# Fitting a nanobody to a homeodomain-like protein

A methionine at the end of a helix stands out in this binding site, a mostly helical surface where leucines and alanines lie among polar and charged side chains. The target is a homeodomain-like domain-containing protein from Hyphomicrobiales, and the sequence shown may be just one domain of it. The binder is a nanobody of 118 residues.

Target sequence: MKAQPITLSEAARLELEQWMQTASPDEQVRAQCILLAAAGARNNAISETMNLSQQAVGKWRKRYADMGLEGIKEPRRGRLPKFGADTVEQVVSLRFAHRSPGEPGTSWSIRKLARTSGMSFRTVQKIVKTAANQRPNS

Starting nanobody: QVKLEESGGGLVQAGGSLRLSCAASGSTYLIKKMGWFRQAPGKEREFVADIKVVGGSTYYADSVKGRFTIYRDNYKNTVYLQMNSLKPEDTAVYYCNAKGVVNGEEYWGQGTQVTVSS

Co-folded model of the target and the binder:
């Protein structure tokens, strides 16, 4: 399946190159994928060079084609994640909740928490791991 | 276009050390790996070491393993070659080389002379 070509105007190329200078390491990778695609690199060459799956390369190409620079930016630092602080606290509460008498003995799995919260599996994993590290061992 | 500028060559006694630098400028997003070749008088240009821009994996010619170390500063688009335990046979012009992602393009610096006296 052929990836759609990306054509960058001179102005768009300069914008992307200038933005990269202040972008995060992950954002720089995404920008470089776009610049390489515009220079004629195929997805498999970009994938090999950038140590990304071809699916990831295709994702960033599509997001850029759809939304430009905004499609490849990370959420701003200091902003709450897509899920509010209450959602994060809820995930932690459910993961470490004590069972009530009469309830099934099943604890909330990472997968169940992800499904219920709308967070990715990896996001929930990180939240739970961080919370576990902060809890006293008893 | 990619431009490469070497520095750090010079004269050194056997057993000594030098550090070469190569700064890349221009469309540096085209570069997938950077490295060094060298050419002694009357010999063919030979590979010394390279490093991938992403991931930082390195590869060395057998003749320099354990003595030379290649490393990279991503923020400056600069590659360094630390050369220790230098021998007279290391005497050569050292060329920075960059290999591009698109169409196998290669970029070369002007070279810097390294001379190791006995």
């Amino acid at each position: 399946m052929k990836a759609q070509p990306i054509t960058l105007s001179e102005a768009a190329r300069l914008e992307l190159e200038q933005w990269m200078q202040t972008a995060s390491p992950d954002e720089q990778v995404r920008a470089q994928c776009i610049l390489l695609a515009a220079a004629g690199a195929r997805n498999n060459a970009i994938s090999e060079t950038m140590n990304l799956s071809q699916q990831a390369v295709g994702k960033w190409r599509k997001r850029y084609a759809d939304m430009g620079l905004e499609g490849i930016k990370e959420p701003r630092r200091g902003r709450l994640p897509k899920f509010g602080a209450d959602t994060v606290e809820q995930v932690v509460s459910l993961r470490f909740a004590h069972r009530s008498p009469g309830e099934p003995g099943t604890s909330w799995s990472i997968r169940k928490l992800a499904r219920t919260s709308g967070m990715s599996f990896r996001t929930v994993q990180k939240i739970v791991k961080t919370a576990a590290n902060q809890r006293p061992n008893s | 276009q990619v431009k490469l500028e070497e520095s750090g060559g010079g004269l050194v006694q056997a057993g000594g050390s030098l550090r070469l630098s190569c700064a890349a400028s221009g469309s540096t997003y085209l570069i997938k790996k950077m490295g060094w070749f060298r050419q002694a008088p009357g010999k063919e240009r030979e590979f010394v070491a390279d490093i991938k821009v992403v991931g930082g994996s390195t590869y060395y010619a057998d003749s320099v393993k354990g003595r030379f170390t290649i490393y990279r500063d991503n923020y400056k688009n600069t590659v360094y070659l630390q050369m220790n335990s230098l021998k007279p046979e290391d005497t050569a012009v050292y060329y920075c080389n960059a290999k591009g992602v698109v169409n196998g393009e290669e970029y070369w610096g002007q070279g810097t002379q390294v001379t190791v006296s006995s």

All structures and changes in binding here come from computation, and no experiment has confirmed them. Residues are numbered sequentially along each chain, without an antibody numbering scheme.

At the start, the binder's Y29 in CDR1 lies against target E17, Q32 and L35. Its V54 in CDR2 meets target M50 and N51. In CDR3, V101 rests on target L36, A45 and T49, and V102 on A39 and A41. Each variant is made from the running best and compared with it.

## 1. Y29D

Is binding tighter or looser after Y29D? Much looser, the prediction says.

The binder's Y29 presses against target E17, Q32 and L35 and makes a backbone hydrogen bond to Q32. With aspartate there, no reliable pose emerges. Losing the broad ring probably removes much of that packing, and a negative charge near E17 may add to the cost. The starting design remains the running best.

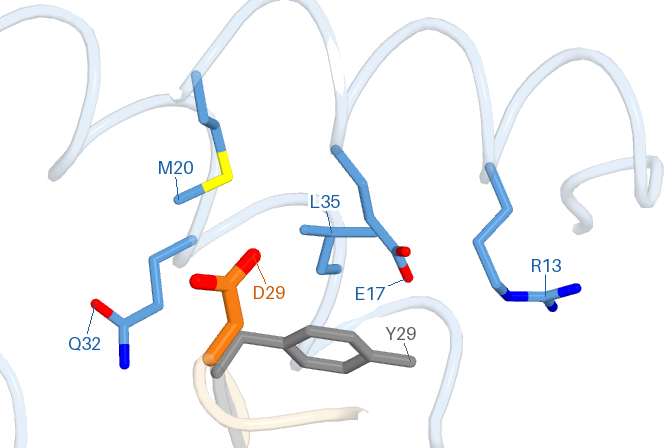
Y29D laid onto the earlier pose near target E17, Q32 and L35, with the old side chain gray, the new one orange and target residues blue. Only one of the repeated predictions is pictured each time, with dashes for its possible hydrogen bonds; the text goes by what most predictions agree on, which may be fewer bonds.

## 2. L30M

Does L30M make the nanobody bind better? No, it is predicted to bind worse.

L30, in the binder's CDR1, only grazes target L36 and A39. Methionine is also hydrophobic, though longer and more flexible, yet the variant cannot be placed with confidence. So light a contact does not explain the loss, and the leucine stays.

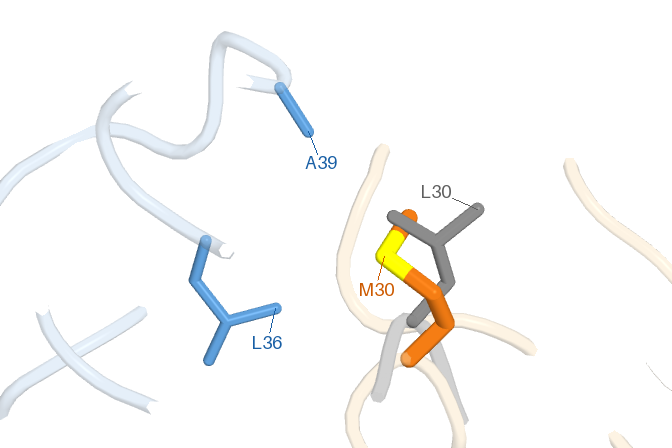
L30M beside target L36 and A39.

## 3. L30I and G55D

What do L30I and G55D together do to binding strength? Computed binding strength decreases.

Both original residues sit at the fringe of the interface, L30 brushing target L36 and A39, and G55 in CDR2 brushing target N51. The variant has no dependable pose. Isoleucine branches closer to the backbone than leucine, while aspartate adds a charge where there was no side chain. Either could be responsible, and neither is kept.

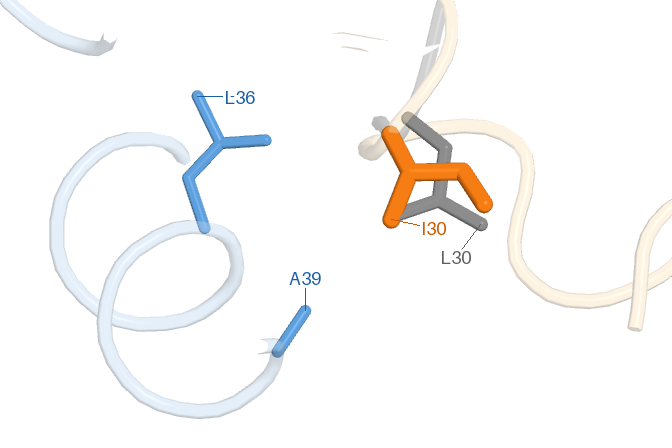
L30I with target L36 and A39.

## 4. Y29K and L30I

Are Y29K and L30I a help, a hindrance or neither? A serious hindrance, according to the model.

The pair replaces the ring that lies on target E17, Q32 and L35 and reshapes its neighbor beside L36 and A39. No convincing pose remains. Lysine could in principle pair with E17, but its thin chain is probably a poor substitute for an aromatic face. The blame cannot be divided between the mutations, and both are dropped.

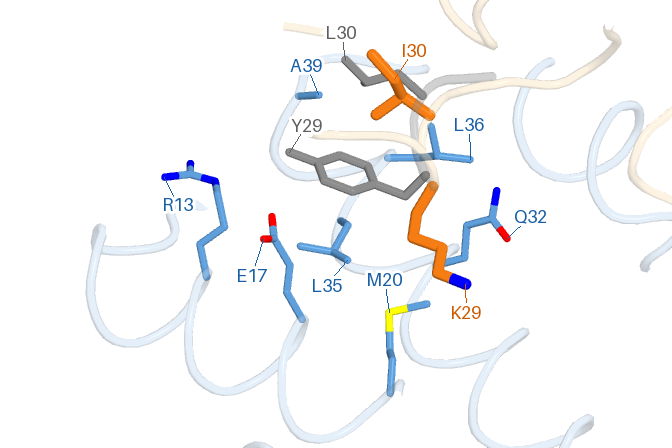
Y29K and L30I laid onto the earlier pose, near target E17, Q32, L35, L36 and A39.

## 5. S27K

Gain, loss or no change from S27K? A predicted gain.

S27, in the binder's CDR1, has no lasting contact with the target. The new lysine comes close to target R13, another positive charge, which would ordinarily be unfavorable. The contacts therefore do not account for the improvement. S27K enters the running best.

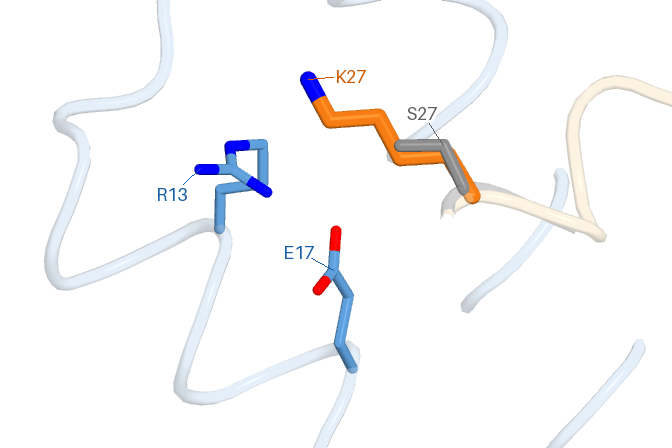
S27K near target R13 and E17.

## 6. G55I

Does G55I tighten binding or loosen it? It tightens it in the prediction.

Where the binder's glycine hardly reaches target N51, isoleucine packs against it. The pose also shifts, and the binder's K32 gains a salt bridge with target E48. The added nonpolar surface and the new charge pair plausibly both contribute, a reminder that one mutation can change contacts in another loop. G55I joins S27K in the running best.

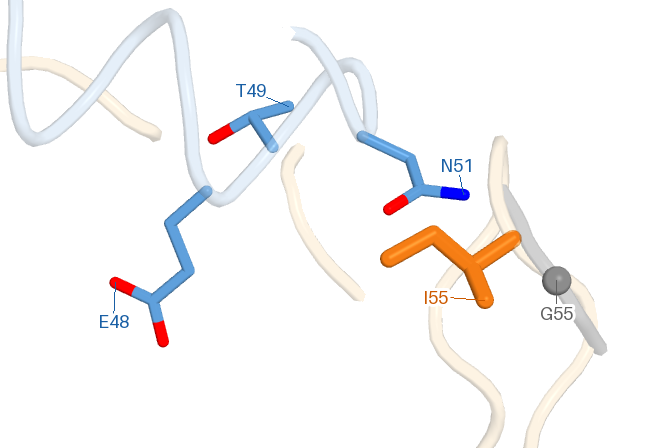
G55I with target E48, T49 and N51.

## 7. V54F

Does the nanobody bind better with V54F? No, it is expected to bind far worse.

In the running best, the binder's V54 rests on target M50. Phenylalanine keeps that contact and reaches Q32 and T49 too, but the pose moves. The binder's Y29 loses its packing on Q32 and a hydrogen bond it had been making to E17, and now leans on target R13. Binder K27 also leaves the vicinity of R13.

The larger ring seems to win local contacts at the price of unseating CDR1. Valine is retained.

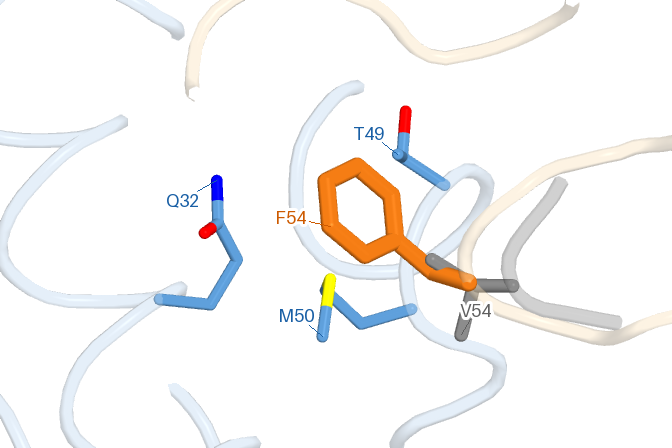
V54F among target Q32, T49 and M50.

## 8. L30R and V101I

How do L30R and V101I affect binding strength? Modelled binding strength falls sharply.

The binder's V101 sits against target L36, A45 and T49, and L30 skims L36 and A39. After the two mutations, the model finds no trustworthy pose. Arginine brings a charge toward a nonpolar patch, and isoleucine's extra carbon may crowd the valine's space, but their effects cannot be separated. The running best is unchanged.

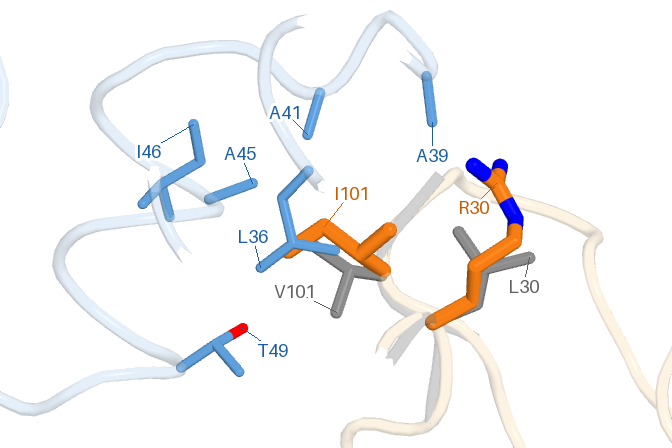
L30R and V101I laid onto the earlier pose, near target L36, A39, A45 and T49.

## 9. K52R

What is the verdict on K52R: help, hindrance or neither? Neither, really, as predicted binding stays about the same.

K52, in the binder's CDR2, makes only glancing contact with target E48. Arginine keeps the positive charge but forms no persistent contact, and the pose shifts. There was probably little to lose here, and no salt bridge is gained. The running best keeps its lysine.

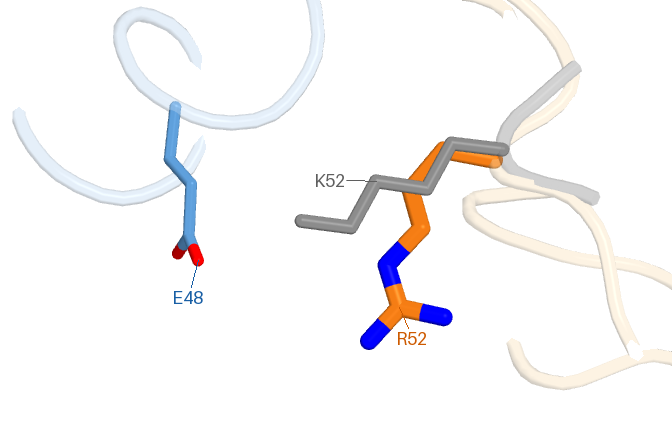
K52R near target E48.

## 10. Y29L

Is Y29L a gain, a loss or no change? A large computed loss.

The binder's tyrosine hydrogen-bonds to target E17, packs against E17, Q32 and L35, and holds Q32 through a backbone hydrogen bond. Leucine leaves the pose uncertain. It is hydrophobic but has neither a flat ring nor a hydrogen-bond donor in its side chain, so greasiness alone appears insufficient. Y29L is discarded.

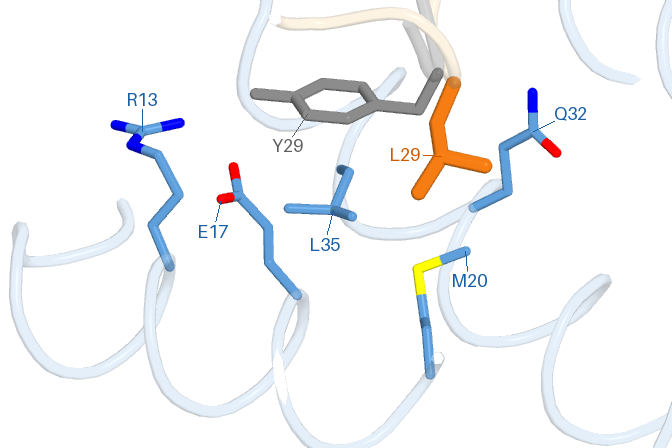
Y29L laid onto the earlier pose, near target R13, E17, M20, Q32 and L35.

## 11. I55N and V102L

Tighter or looser with I55N and V102L? Far looser, by prediction.

In the running best, the binder's I55 lies against target N51, and V102 covers A39, G40 and A41. The double variant settles into no clear pose. Asparagine gives up nonpolar surface, while leucine may project too far for a patch of such small residues. Either or both could matter, and neither is carried forward.

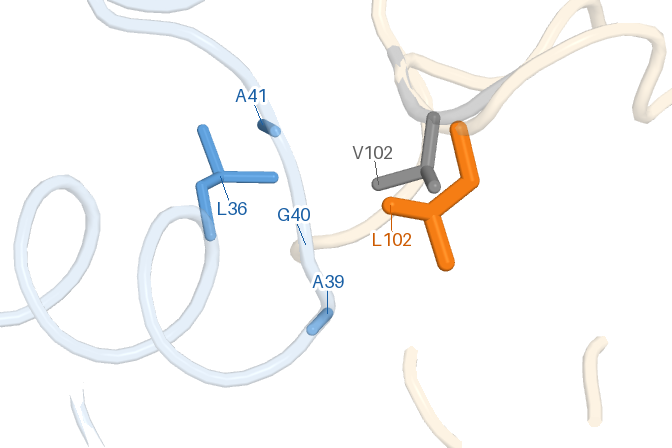
V102L beside target L36, A39, G40 and A41.

## 12. L30F

Does L30F improve binding? No, the model has it binding much worse.

Phenylalanine might seem a way to extend the binder's faint contact with target L36 and A39, but no credible pose results. Methionine alone also fared worse here, as did the pairs containing isoleucine or arginine. Leucine's particular shape may support the CDR1 loop, though its target contacts cannot show that. L30 stays.

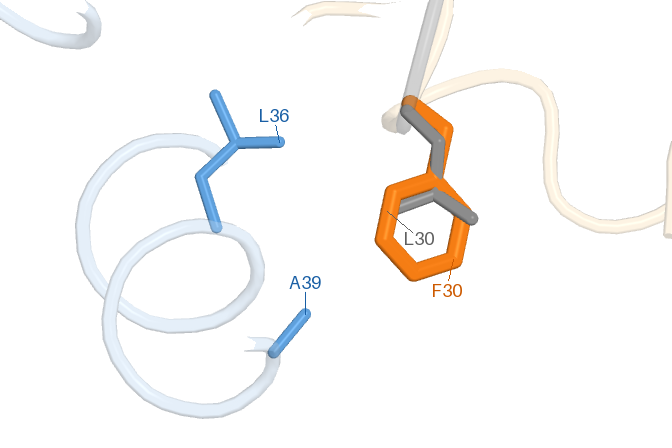
L30F next to target L36 and A39.

## 13. Y29N

What impact does Y29N have on binding strength? The expected strength drops steeply.

Asparagine can donate a hydrogen bond, as the binder's tyrosine does to target E17, but it is much shorter and offers little surface to Q32 and L35. The variant cannot be placed reliably. Since neutral asparagine and nonpolar leucine both fare badly, as aspartate does, the missing ring is a likelier common cause than charge. The mutation is set aside.

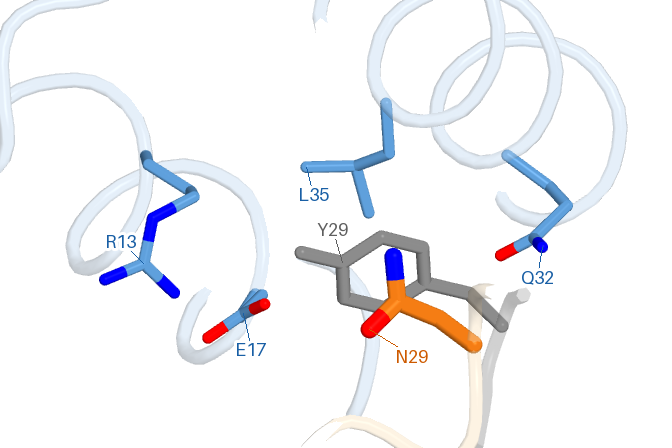
Y29N with target R13, E17, Q32 and L35.

## 14. Y29W and K99R

Do Y29W and K99R help, hinder or do neither? They are predicted to help.

The binder's W29 preserves the tyrosine's hydrogen bond to target E17, its backbone hydrogen bond to Q32, and its packing on E17, Q32 and L35. It also reaches L36 and A39, and the pose shifts. Position 99, in the binder's CDR3, has no stable target contact as either lysine or arginine.

Tryptophan offers a wider aromatic face while still providing a donor, which may suit this mixed polar and nonpolar surface. Neither mutation is tested alone, however, so the gain belongs to the pair. Both enter the running best.

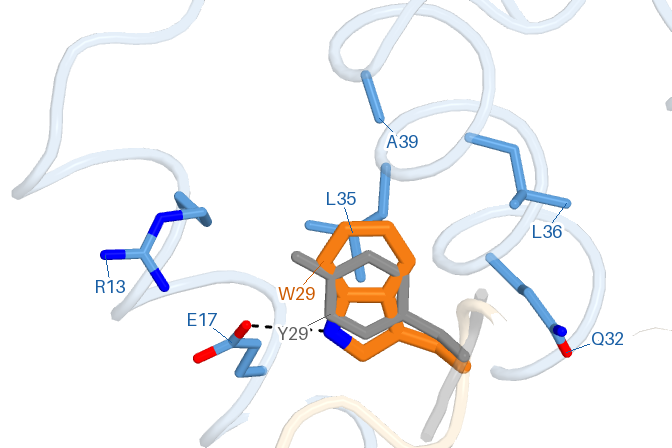
Y29W among target R13, E17, Q32, L35, L36 and A39.

## 15. V102I

Gain, loss or no change from V102I? Essentially no change in predicted binding.

The binder's valine rests on target A39 and A41, and isoleucine meets the same residues. Both side chains branch next to the backbone, and the extra carbon apparently finds nothing more to touch. The running best keeps V102.

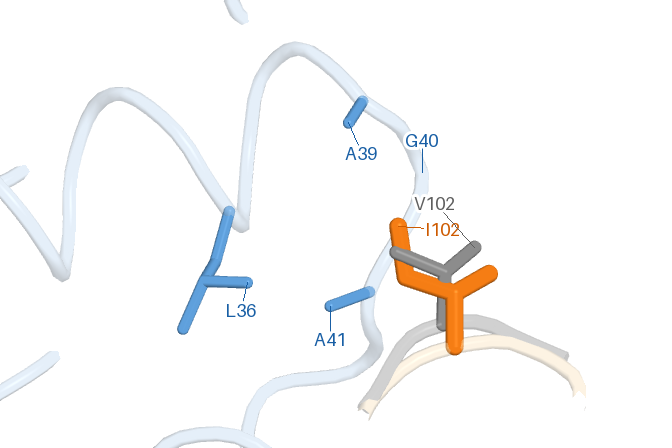
V102I beside target L36, A39, G40 and A41.

## What this target wants

The best design overall is variant 14, which carries S27K, Y29W, G55I and K99R. It is predicted to bind far better than the starting nanobody, with moderate confidence in the modelled interface.

Final nanobody: QVKLEESGGGLVQAGGSLRLSCAASGKTWLIKKMGWFRQAPGKEREFVADIKVVIGSTYYADSVKGRFTIYRDNYKNTVYLQMNSLKPEDTAVYYCNARGVVNGEEYWGQGTQVTVSS

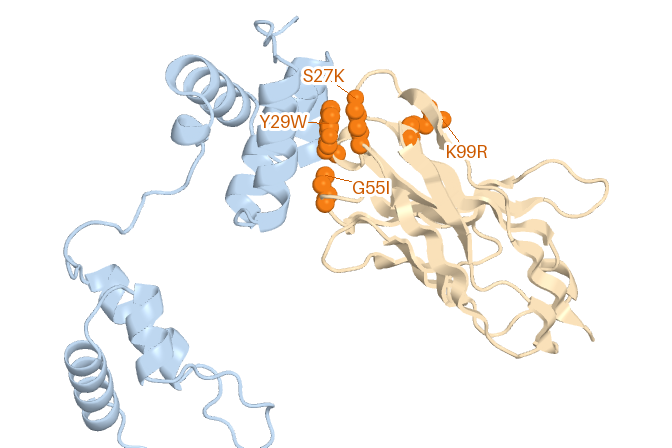
The final complex, with the target pale blue, the binder pale orange and side chains that differ from the start as orange spheres.

The predictions favor a large aromatic residue at binder position 29 that can donate a hydrogen bond to target E17 while lying across Q32 and L35. Tryptophan, present in the best design, extends to L36 and A39.

Elsewhere they favor compact, branched hydrophobic residues in the binder: V54 on target M50, I55 on N51, V101 on L36, A45 and T49, and valine or isoleucine at 102 on A39 and A41. The binder's K32 supplies a salt bridge to target E48. Lysine at 27 is favored for reasons the contacts leave open, and the contribution of R99 is unknown.

The predictions argue against giving up the ring at binder position 29, putting a bulky ring at 54, or replacing L30, however little of the target it seems to touch.